# Shaping a nanobody against a bacterial glyoxalase-family protein

An arginine on one of the target's helices stands out at this site, offering its positive charge beside small polar residues and a tyrosine. The target is a bacterial glyoxalase/bleomycin resistance protein/dioxygenase. All structures and binding effects here are inferred by computation, not measured.

Target sequence: MKRFHIALAVANLDDSIADYSRRLGQPPSAIVPGKYAMWRTDLLNFSINETPAQAGQLRHVGFEDDSAAAYSSSVDVNGLEWELFSAAEQDARIVSTYGKAVRSTPL

Starting nanobody: EVQLVESGGGVVQPGGSLRLSCVASRIDVSDYAMAWYRQTPGNQRDWLATISIDGETYYADSVKGRFTVSRDNAKNTVYLQMNSLRPEDTALYYCRDEEDQYWGQGTLVTVSS

In silico complex, binder last:
Amino acid sequence: MKRFHIALAVANLDDSIADYSRRLGQPPSAIVPGKYAMWRTDLLNFSINETPAQAGQLRHVGFEDDSAAAYSSSVDVNGLEWELFSAAEQDARIVSTYGKAVRSTPL
Amino acid sequence: EVQLVESGGGVVQPGGSLRLSCVASRIDVSDYAMAWYRQTPGNQRDWLATISIDGETYYADSVKGRFTVSRDNAKNTVYLQMNSLRPEDTALYYCRDEEDQYWGQGTLVTVSS
Repeated sequence: MKRFHIALAVANLDDSIADYSRRLGQPPSAIVPGKYAMWRTDLLNFSINETPAQAGQLRHVGFEDDSAAAYSSSVDVNGLEWELFSAAEQDARIVSTYGKAVRSTPL
Repeated sequence: EVQLVESGGGVVQPGGSLRLSCVASRIDVSDYAMAWYRQTPGNQRDWLATISIDGETYYADSVKGRFTVSRDNAKNTVYLQMNSLRPEDTALYYCRDEEDQYWGQGTLVTVSS
């Protein structure tokens, strides 16, 4: 298993990118302006979506695992969604979901 | 609240075809990436196909060449054309708004040998 995945709703994407980049010690691995950002650290796949009404709420969790054959999800006994995906599948899903606005820059 | 209603499931012989429909309300299917998933007895929803906002299509390896996703914006409907069906395609099929992550109710497809 490569990374644990956490997805949060946030009120303001740019403010959150600044705060979470400082806390995580690196810039985002992917940004969709006005909508989405994701960090890949050694152990964590951390993503945020700009949905002000739900700010602070956990959207879902999961596992990024390079052995995953395809993107899948399930719902646990408490109603929380758990995703399973490879890094490559997540990158493809970001492009298919958000289109050309994706900026994938590890620098 | 967004509603997605799948239909078109049924019983079909191996090698047969079905077309599933997903009718949306309170969103326009042209404004979102729309996707199809299926849930087998293992209780996971496996991604199958996505049609992006720009109309580009993406497929899981397990269905590439057999399934086609499309949409009709005038009917606010997303389709999944399933050809060359196999017993392992038996599942509950869902559509989903990929950005906001709203799910449909599902439609059952049974491929009986």

Numbering is sequential along each chain, not by an antibody scheme. Every change is in the binder, and each round builds on the current lead, initially the starting nanobody.

## Round 1: p.Asp54Tyr, p.Tyr58Arg

Q: In CDR2, Asp54 grazes target Lys100 and Tyr58 rests on target Ser96. Is this variant predicted to be affinity-enhancing, affinity-reducing or neutral?

A: Strongly affinity-enhancing in the model; it becomes the current lead. Tyr54 only brushes target Gly99 and Lys100. Arg58 forms a salt bridge with target Glu89 and leans on Ala92, plausibly outweighing repulsion from the target's nearby Arg93.

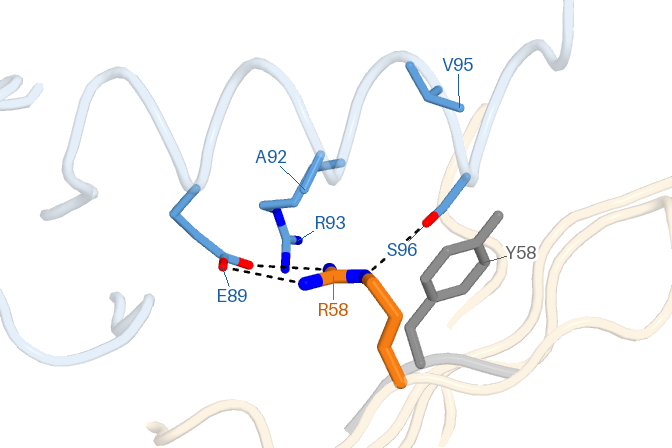
p.Tyr58Arg near target Glu89, Ala92 and Arg93, with the old side chain gray, the new one orange and target residues blue. The close-ups each come from a single predicted structure, whose polar contacts are dashed; the text counts only contacts that most of the models share.

## Round 2: p.Ser52Thr, p.Glu99Phe, p.Gln101Asn

Q: Ser52 touches target Ser96. In CDR3, Glu99 pairs with target Lys35 and touches Tyr98, while Gln101 hydrogen-bonds to target Arg59. True or false: this variant would outperform the current lead.

A: False, it is predicted to underperform badly. It cannot be placed reliably, so the cause is unclear.

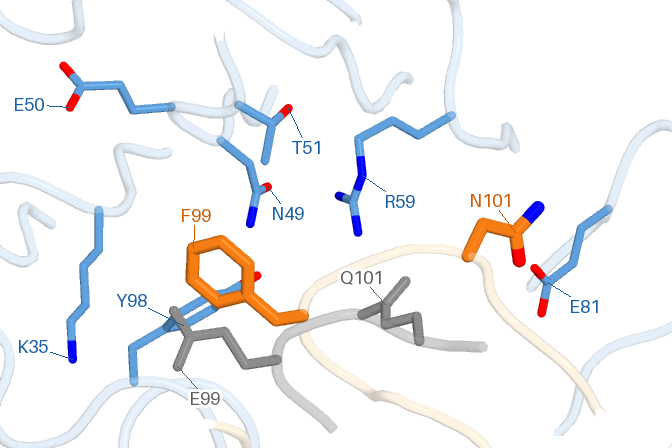
p.Glu99Phe and p.Gln101Asn near target Lys35, Arg59 and Tyr98.

## Round 3: p.Asp28Leu, p.Asp100Asn, p.Gln101Glu

Q: Neither aspartate contacts the target steadily; Gln101 bonds to target Arg59. What is the expected binding outcome?

A: Likely improved, and all three changes carry forward. Leu28 and Asn100 also lack steady contacts, while Glu101 forms a salt bridge with target Arg59. That charge pairing is the likeliest contributor, though it is not isolated.

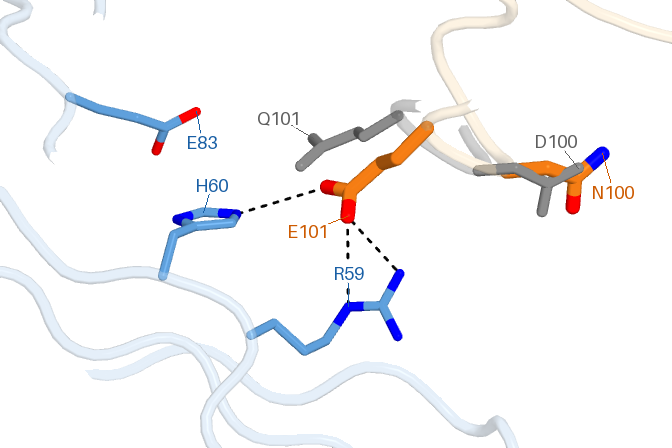
p.Gln101Glu and p.Asp100Asn near target Arg59 and His60.

## Round 4: p.Ala33Gly, p.Thr57Asn

Q: Ala33 in CDR1 sits against target Thr97; Thr57 has no lasting contact. Do these changes give better affinity than the current lead has?

A: No, much poorer predicted affinity. Gly33 merely skims target Ser96 and Thr97, Asn57 stays clear, and binder Glu98 gains contact with Thr97. Glycine may loosen the loop, but these small shifts hardly explain the drop.

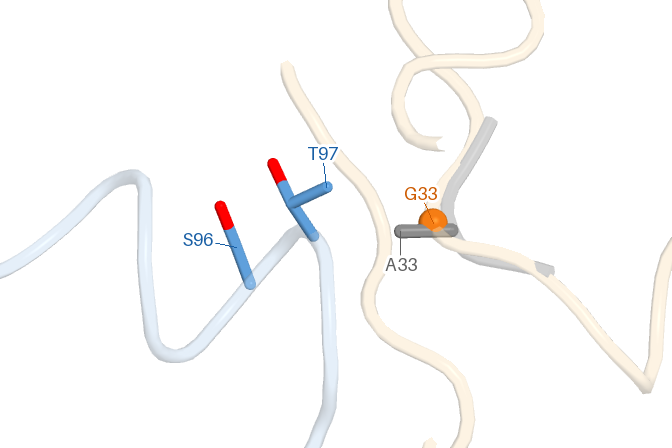
p.Ala33Gly beside target Ser96 and Thr97.

## Round 5: p.Tyr54Arg, p.Arg58Leu, p.Glu98Asn

Q: Tyr54 brushes target Gly99 and Lys100, while Arg58 and Glu98 pair with target Glu89 and Arg93, respectively. Should the variant enhance affinity, reduce it or leave it alone?

A: It is predicted to reduce affinity sharply, and no dependable pose emerges. Neutral side chains cannot maintain either salt bridge, a plausible cause.

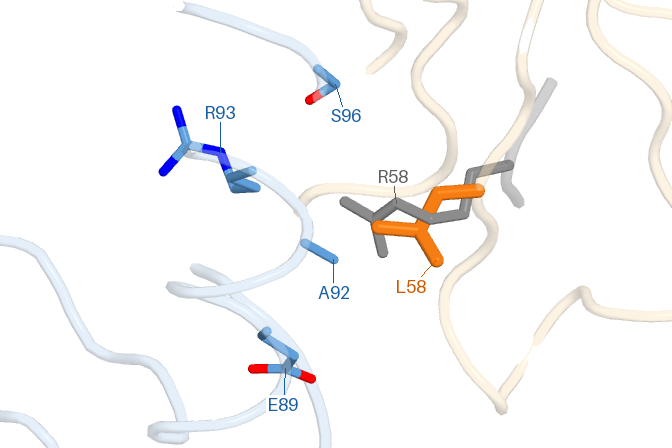
p.Arg58Leu near target Glu89, Ala92 and Arg93.

## Round 6: p.Glu98Tyr, p.Glu99Tyr, p.Glu101Leu

Q: These CDR3 glutamates pair with target Arg93, Lys35 and Arg59, respectively. True or false: the variant would beat the current lead.

A: False, it is expected to fall far short, with an uncertain pose. Removing all three negative charges probably suits this positive surface poorly, although that does not show each is needed.

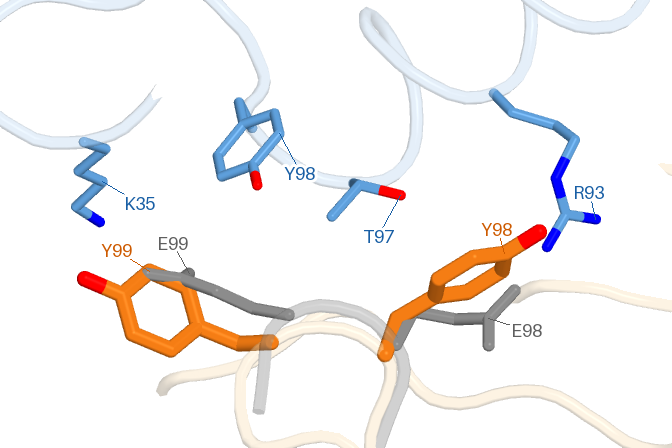
p.Glu99Tyr and p.Glu98Tyr near target Lys35, Arg93 and Tyr98, with the variant laid onto the earlier design's pose.

## Round 7: p.Ser52Arg, p.Arg58Phe

Q: Ser52 touches target Ser96; Arg58 engages target Glu89 and Ala92. How is binding expected to compare with the current lead's?

A: Likely severely impaired. Arg52 still touches target Ser96, and Phe58 lies on target Val95 and Ser96. Binder Arg96 gains a salt bridge with target Glu81, while binder Glu99 loses packing against target Lys35. The new contacts apparently cannot replace the Glu89 pairing.

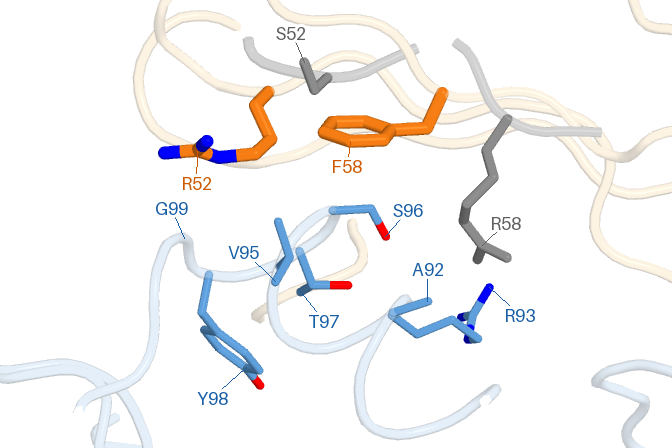
p.Arg58Phe and p.Ser52Arg near target Ala92, Val95 and Ser96.

## Round 8: p.Ala33Val, p.Ser52Leu, p.Arg58Lys

Q: Ala33 and Ser52 touch target Thr97 and Ser96, respectively, and Arg58 pairs with target Glu89. Does this variant have better affinity?

A: No, far poorer predicted affinity, without a trustworthy pose. Lysine keeps the charge, so its shorter reach or crowding from the two enlarged residues may be responsible.

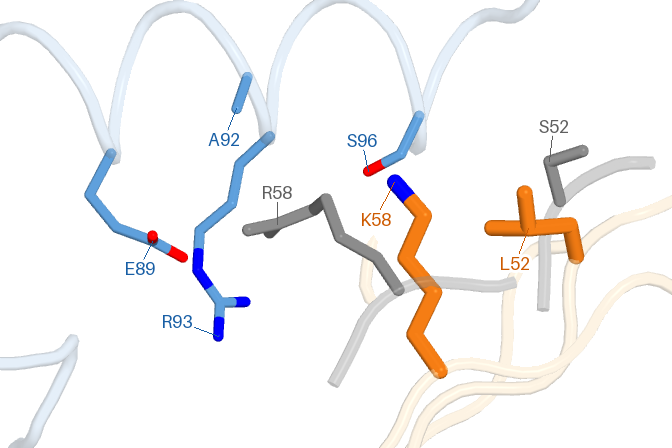
p.Arg58Lys and p.Ser52Leu near target Glu89 and Ser96.

## Round 9: p.Ile53Pro, p.Thr57Asn, p.Glu99Tyr

Q: Ile53 and Thr57 lack steady contacts; Glu99 meets target Lys35 and Tyr98. Is the variant affinity-enhancing, affinity-reducing or neutral?

A: Affinity-enhancing by prediction, making it the current lead. Pro53 and Asn57 stay clear, while Tyr99 gives up the salt bridge and rests on target Thr97 and Tyr98. Binder Tyr54 now hydrogen-bonds to target Lys35 and lies along Thr97, Tyr98 and Gly99. Binder Ser52 bonds to the backbone of target Ser96, although binder Ala33 loses its packing on Thr97.

The two rings may cover this helix end better, and proline may steady CDR2. Asn57 and Tyr99 were probably not the main trouble in rounds 4 and 6.

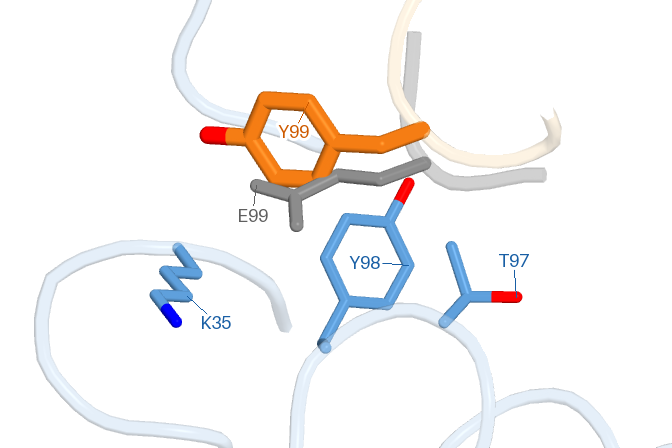
p.Glu99Tyr near target Lys35, Thr97 and Tyr98.

## Round 10: p.Ser52Asn, p.Tyr54Arg, p.Tyr99Ser

Q: Ser52 bonds to target Ser96, Tyr54 bonds to target Lys35, and both tyrosines cover target Thr97 and Tyr98. True or false: this variant would do better than the current lead.

A: False, its predicted binding is much weaker. Asn52 only grazes target Ser96. Arg54 and Ser99 bond to the target backbone at Val95 and Thr97, respectively, and binder Arg45 gains a salt bridge with target Glu81. These polar links seem poor substitutes for two rings.

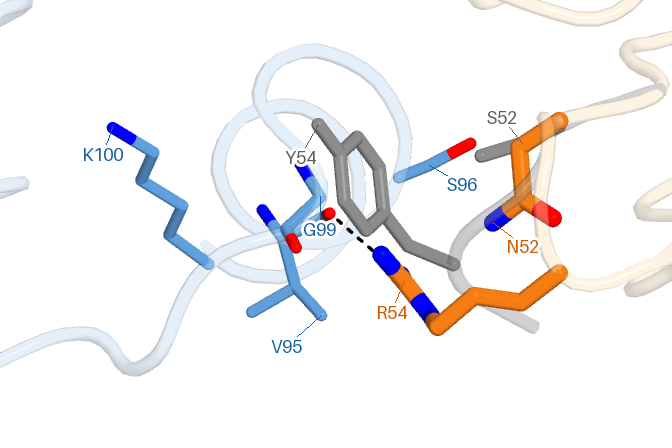
p.Tyr54Arg and p.Ser52Asn near target Val95 and Ser96, with the old binder laid onto the new pose.

## Round 11: p.Thr50Ala, p.Tyr54Arg

Q: Thr50 lightly touches target Ser96; Tyr54 spans target Lys35 and Thr97 through Gly99. What binding outcome is expected?

A: Likely impaired. Ala50 keeps the light contact, and Arg54 bonds to the backbone of target Val95. Binder Ser52 loses its hydrogen bond, while binder Glu101 gains one to target His60. The missing ring is the likelier cost.

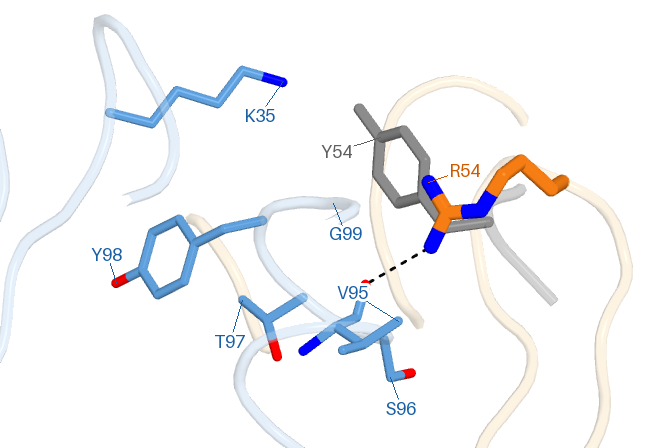
p.Tyr54Arg near target Lys35, Val95 and Tyr98.

## Round 12: p.Tyr54Thr, p.Arg58Phe, p.Glu98Asp

Q: Tyr54 covers the target's helix end, while Arg58 and Glu98 pair with target Glu89 and Arg93. Do these changes improve affinity?

A: No, modelled affinity is much poorer. Asp98 keeps the salt bridge, but Thr54 has no steady contact, Phe58 rests on target Ser96, and binder Ser52 disengages. CDR2's weakened grip probably outweighs new CDR3 contacts with target Arg59 and His60.

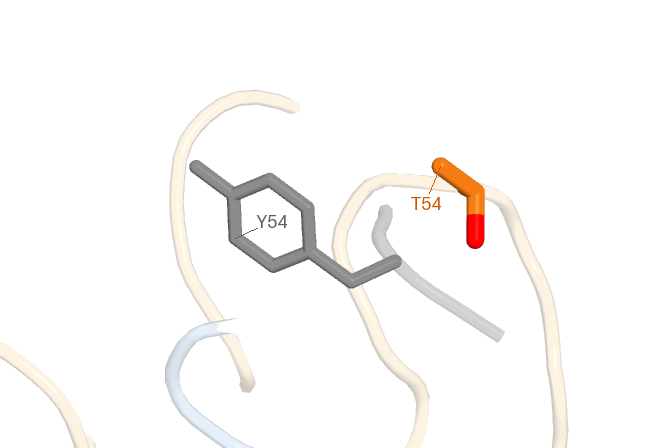
p.Tyr54Thr, with the old binder laid onto the new pose and no target residue close enough to draw.

## Round 13: p.Glu98Thr, p.Glu101Ser

Q: These glutamates pair with target Arg93 and Arg59. Would you class the variant as affinity-enhancing, affinity-reducing or neutral?

A: Strongly affinity-reducing, as computed. Thr98 touches target Thr97, Ser101 hydrogen-bonds to target Arg59, and binder Tyr99 bonds to the backbone of target Glu50. Both salt bridges vanish, suggesting that the target's arginines favor charged partners over merely polar ones.

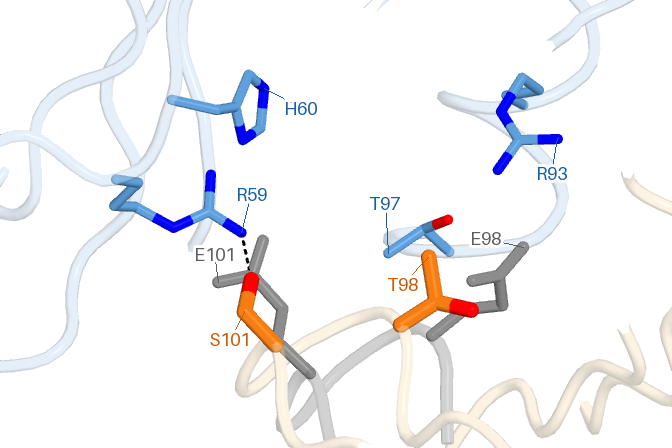
p.Glu98Thr and p.Glu101Ser near target Arg59, Arg93 and Thr97.

## Round 14: p.Ala33Leu, p.Tyr54Trp, p.Glu101Lys

Q: Ala33 skims target Ser96 and Thr97, Tyr54 bonds to target Lys35, and Glu101 pairs with target Arg59. True or false: the variant would surpass the current lead.

A: False, it is predicted to trail far behind, and its placement is unresolved. Lys101 may repel target Arg59, and the larger side chains may crowd the helix.

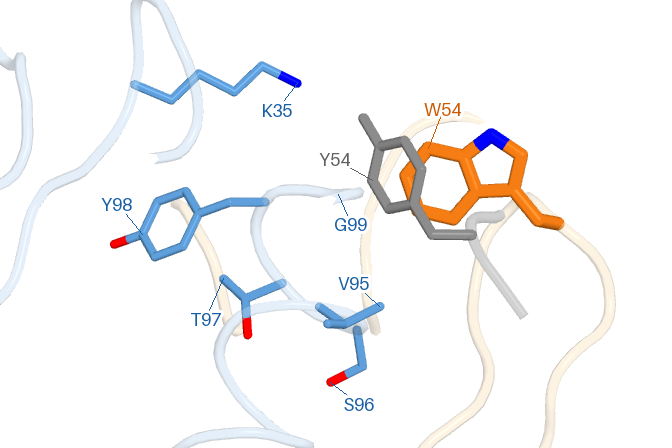
p.Tyr54Trp near target Lys35 and Tyr98, with the variant laid onto the earlier design's pose.

## Round 15: p.Leu28Ile, p.Tyr54Asp, p.Arg58Tyr

Q: Leu28 has no steady contact, Tyr54 covers the target's helix end, and Arg58 pairs with target Glu89. What is expected for binding?

A: Likely greatly impaired. Ile28 and Asp54 make no lasting contact, Tyr58 rests on target Ser96, and binder Ser52 lets go. Undoing round 1 probably costs more than fresh packing on target Thr97 and Lys35 repays.

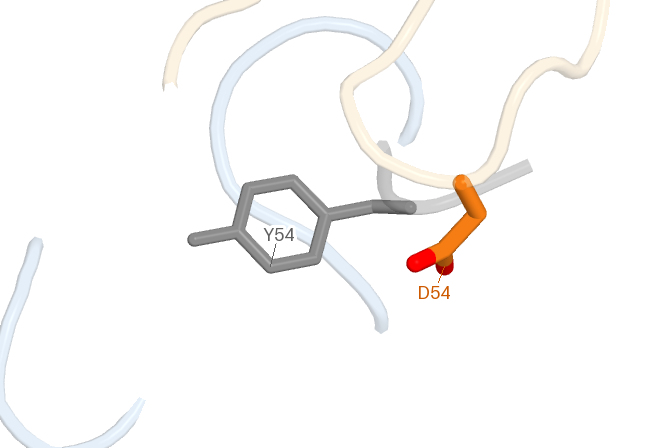
p.Tyr54Asp, with the old binder laid onto the new pose and no target residue near enough to show.

## Round 16: p.Ser52Thr, p.Tyr54Phe, p.Arg58Gln

Q: Ser52 and Tyr54 hydrogen-bond to target Ser96 and Lys35, and Arg58 pairs with target Glu89. Does the variant bind more tightly?

A: No, far more weakly by prediction. Thr52 preserves serine's contacts. Phe54 touches target Tyr98 and Gly99 but lacks the hydroxyl that bonded to Lys35, and Gln58 disengages. Those two lost links probably explain the decline.

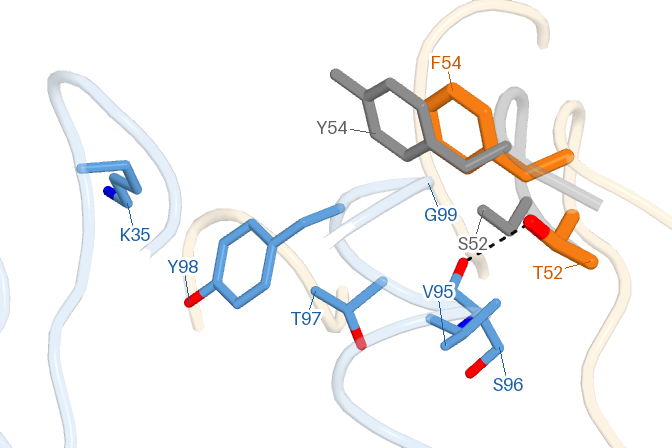
p.Tyr54Phe and p.Ser52Thr near target Lys35, Ser96 and Tyr98.

## Round 17: p.Ser52Leu, p.Arg58Lys, p.Tyr99His

Q: Ser52 bonds to target Ser96, Arg58 pairs with target Glu89, and Tyr99 lies on target Thr97 and Tyr98. Is the variant affinity-enhancing, affinity-reducing or neutral?

A: Heavily affinity-reducing in the model, with no reliable pose. Leu52 and Lys58 also appeared together in round 8, casting suspicion on the pair without separating them.

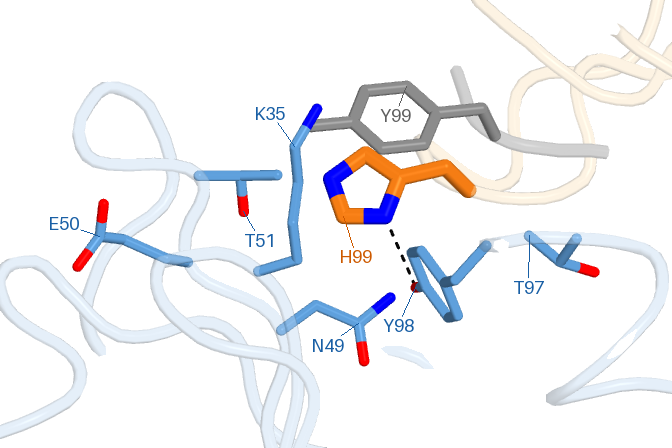
p.Tyr99His near target Lys35, Thr97 and Tyr98.

## The final design

The round 9 design is the best overall, carrying the changes from rounds 1, 3 and 9. It is predicted to bind far better than the starting nanobody, with a confidently modelled interface.

Final sequence: EVQLVESGGGVVQPGGSLRLSCVASRILVSDYAMAWYRQTPGNQRDWLATISPYGENRYADSVKGRFTVSRDNAKNTVYLQMNSLRPEDTALYYCRDEYNEYWGQGTLVTVSS

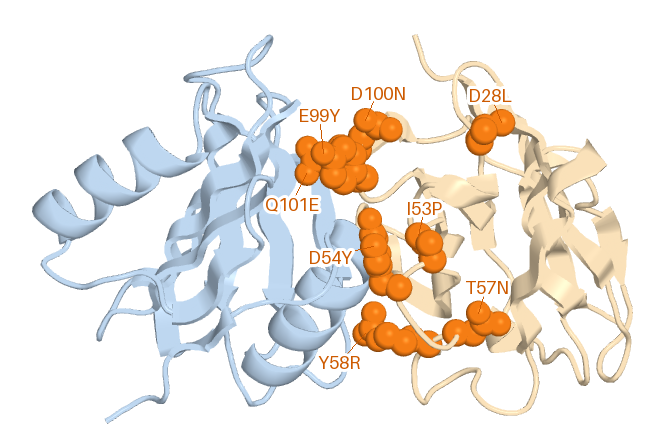
The final complex, with the target pale blue, the binder pale orange and side chains that differ from the start as orange spheres.

## What this target wants

The predictions favor matched charges: binder Arg58 facing target Glu89, and acidic side chains at binder positions 98 and 101 facing target Arg93 and Arg59. They favor tyrosines at binder positions 54 and 99 over target Thr97 and Tyr98, with Tyr54's hydroxyl reaching target Lys35. A small hydroxyl side chain at binder position 52 suits the backbone of target Ser96.

The unchanged framework supplies the rest. Binder Arg45 and Trp47 make backbone hydrogen bonds with target Ser73 and Tyr71, and binder Tyr37 touches Tyr71 and bonds to target Arg93.

The predictions argue against replacing Arg58 or Tyr54, removing the charge at 98 or 101, adding bulk at 33 or 52, and using glycine at 33. Every round combines changes, so these preferences remain inferences from recurring patterns.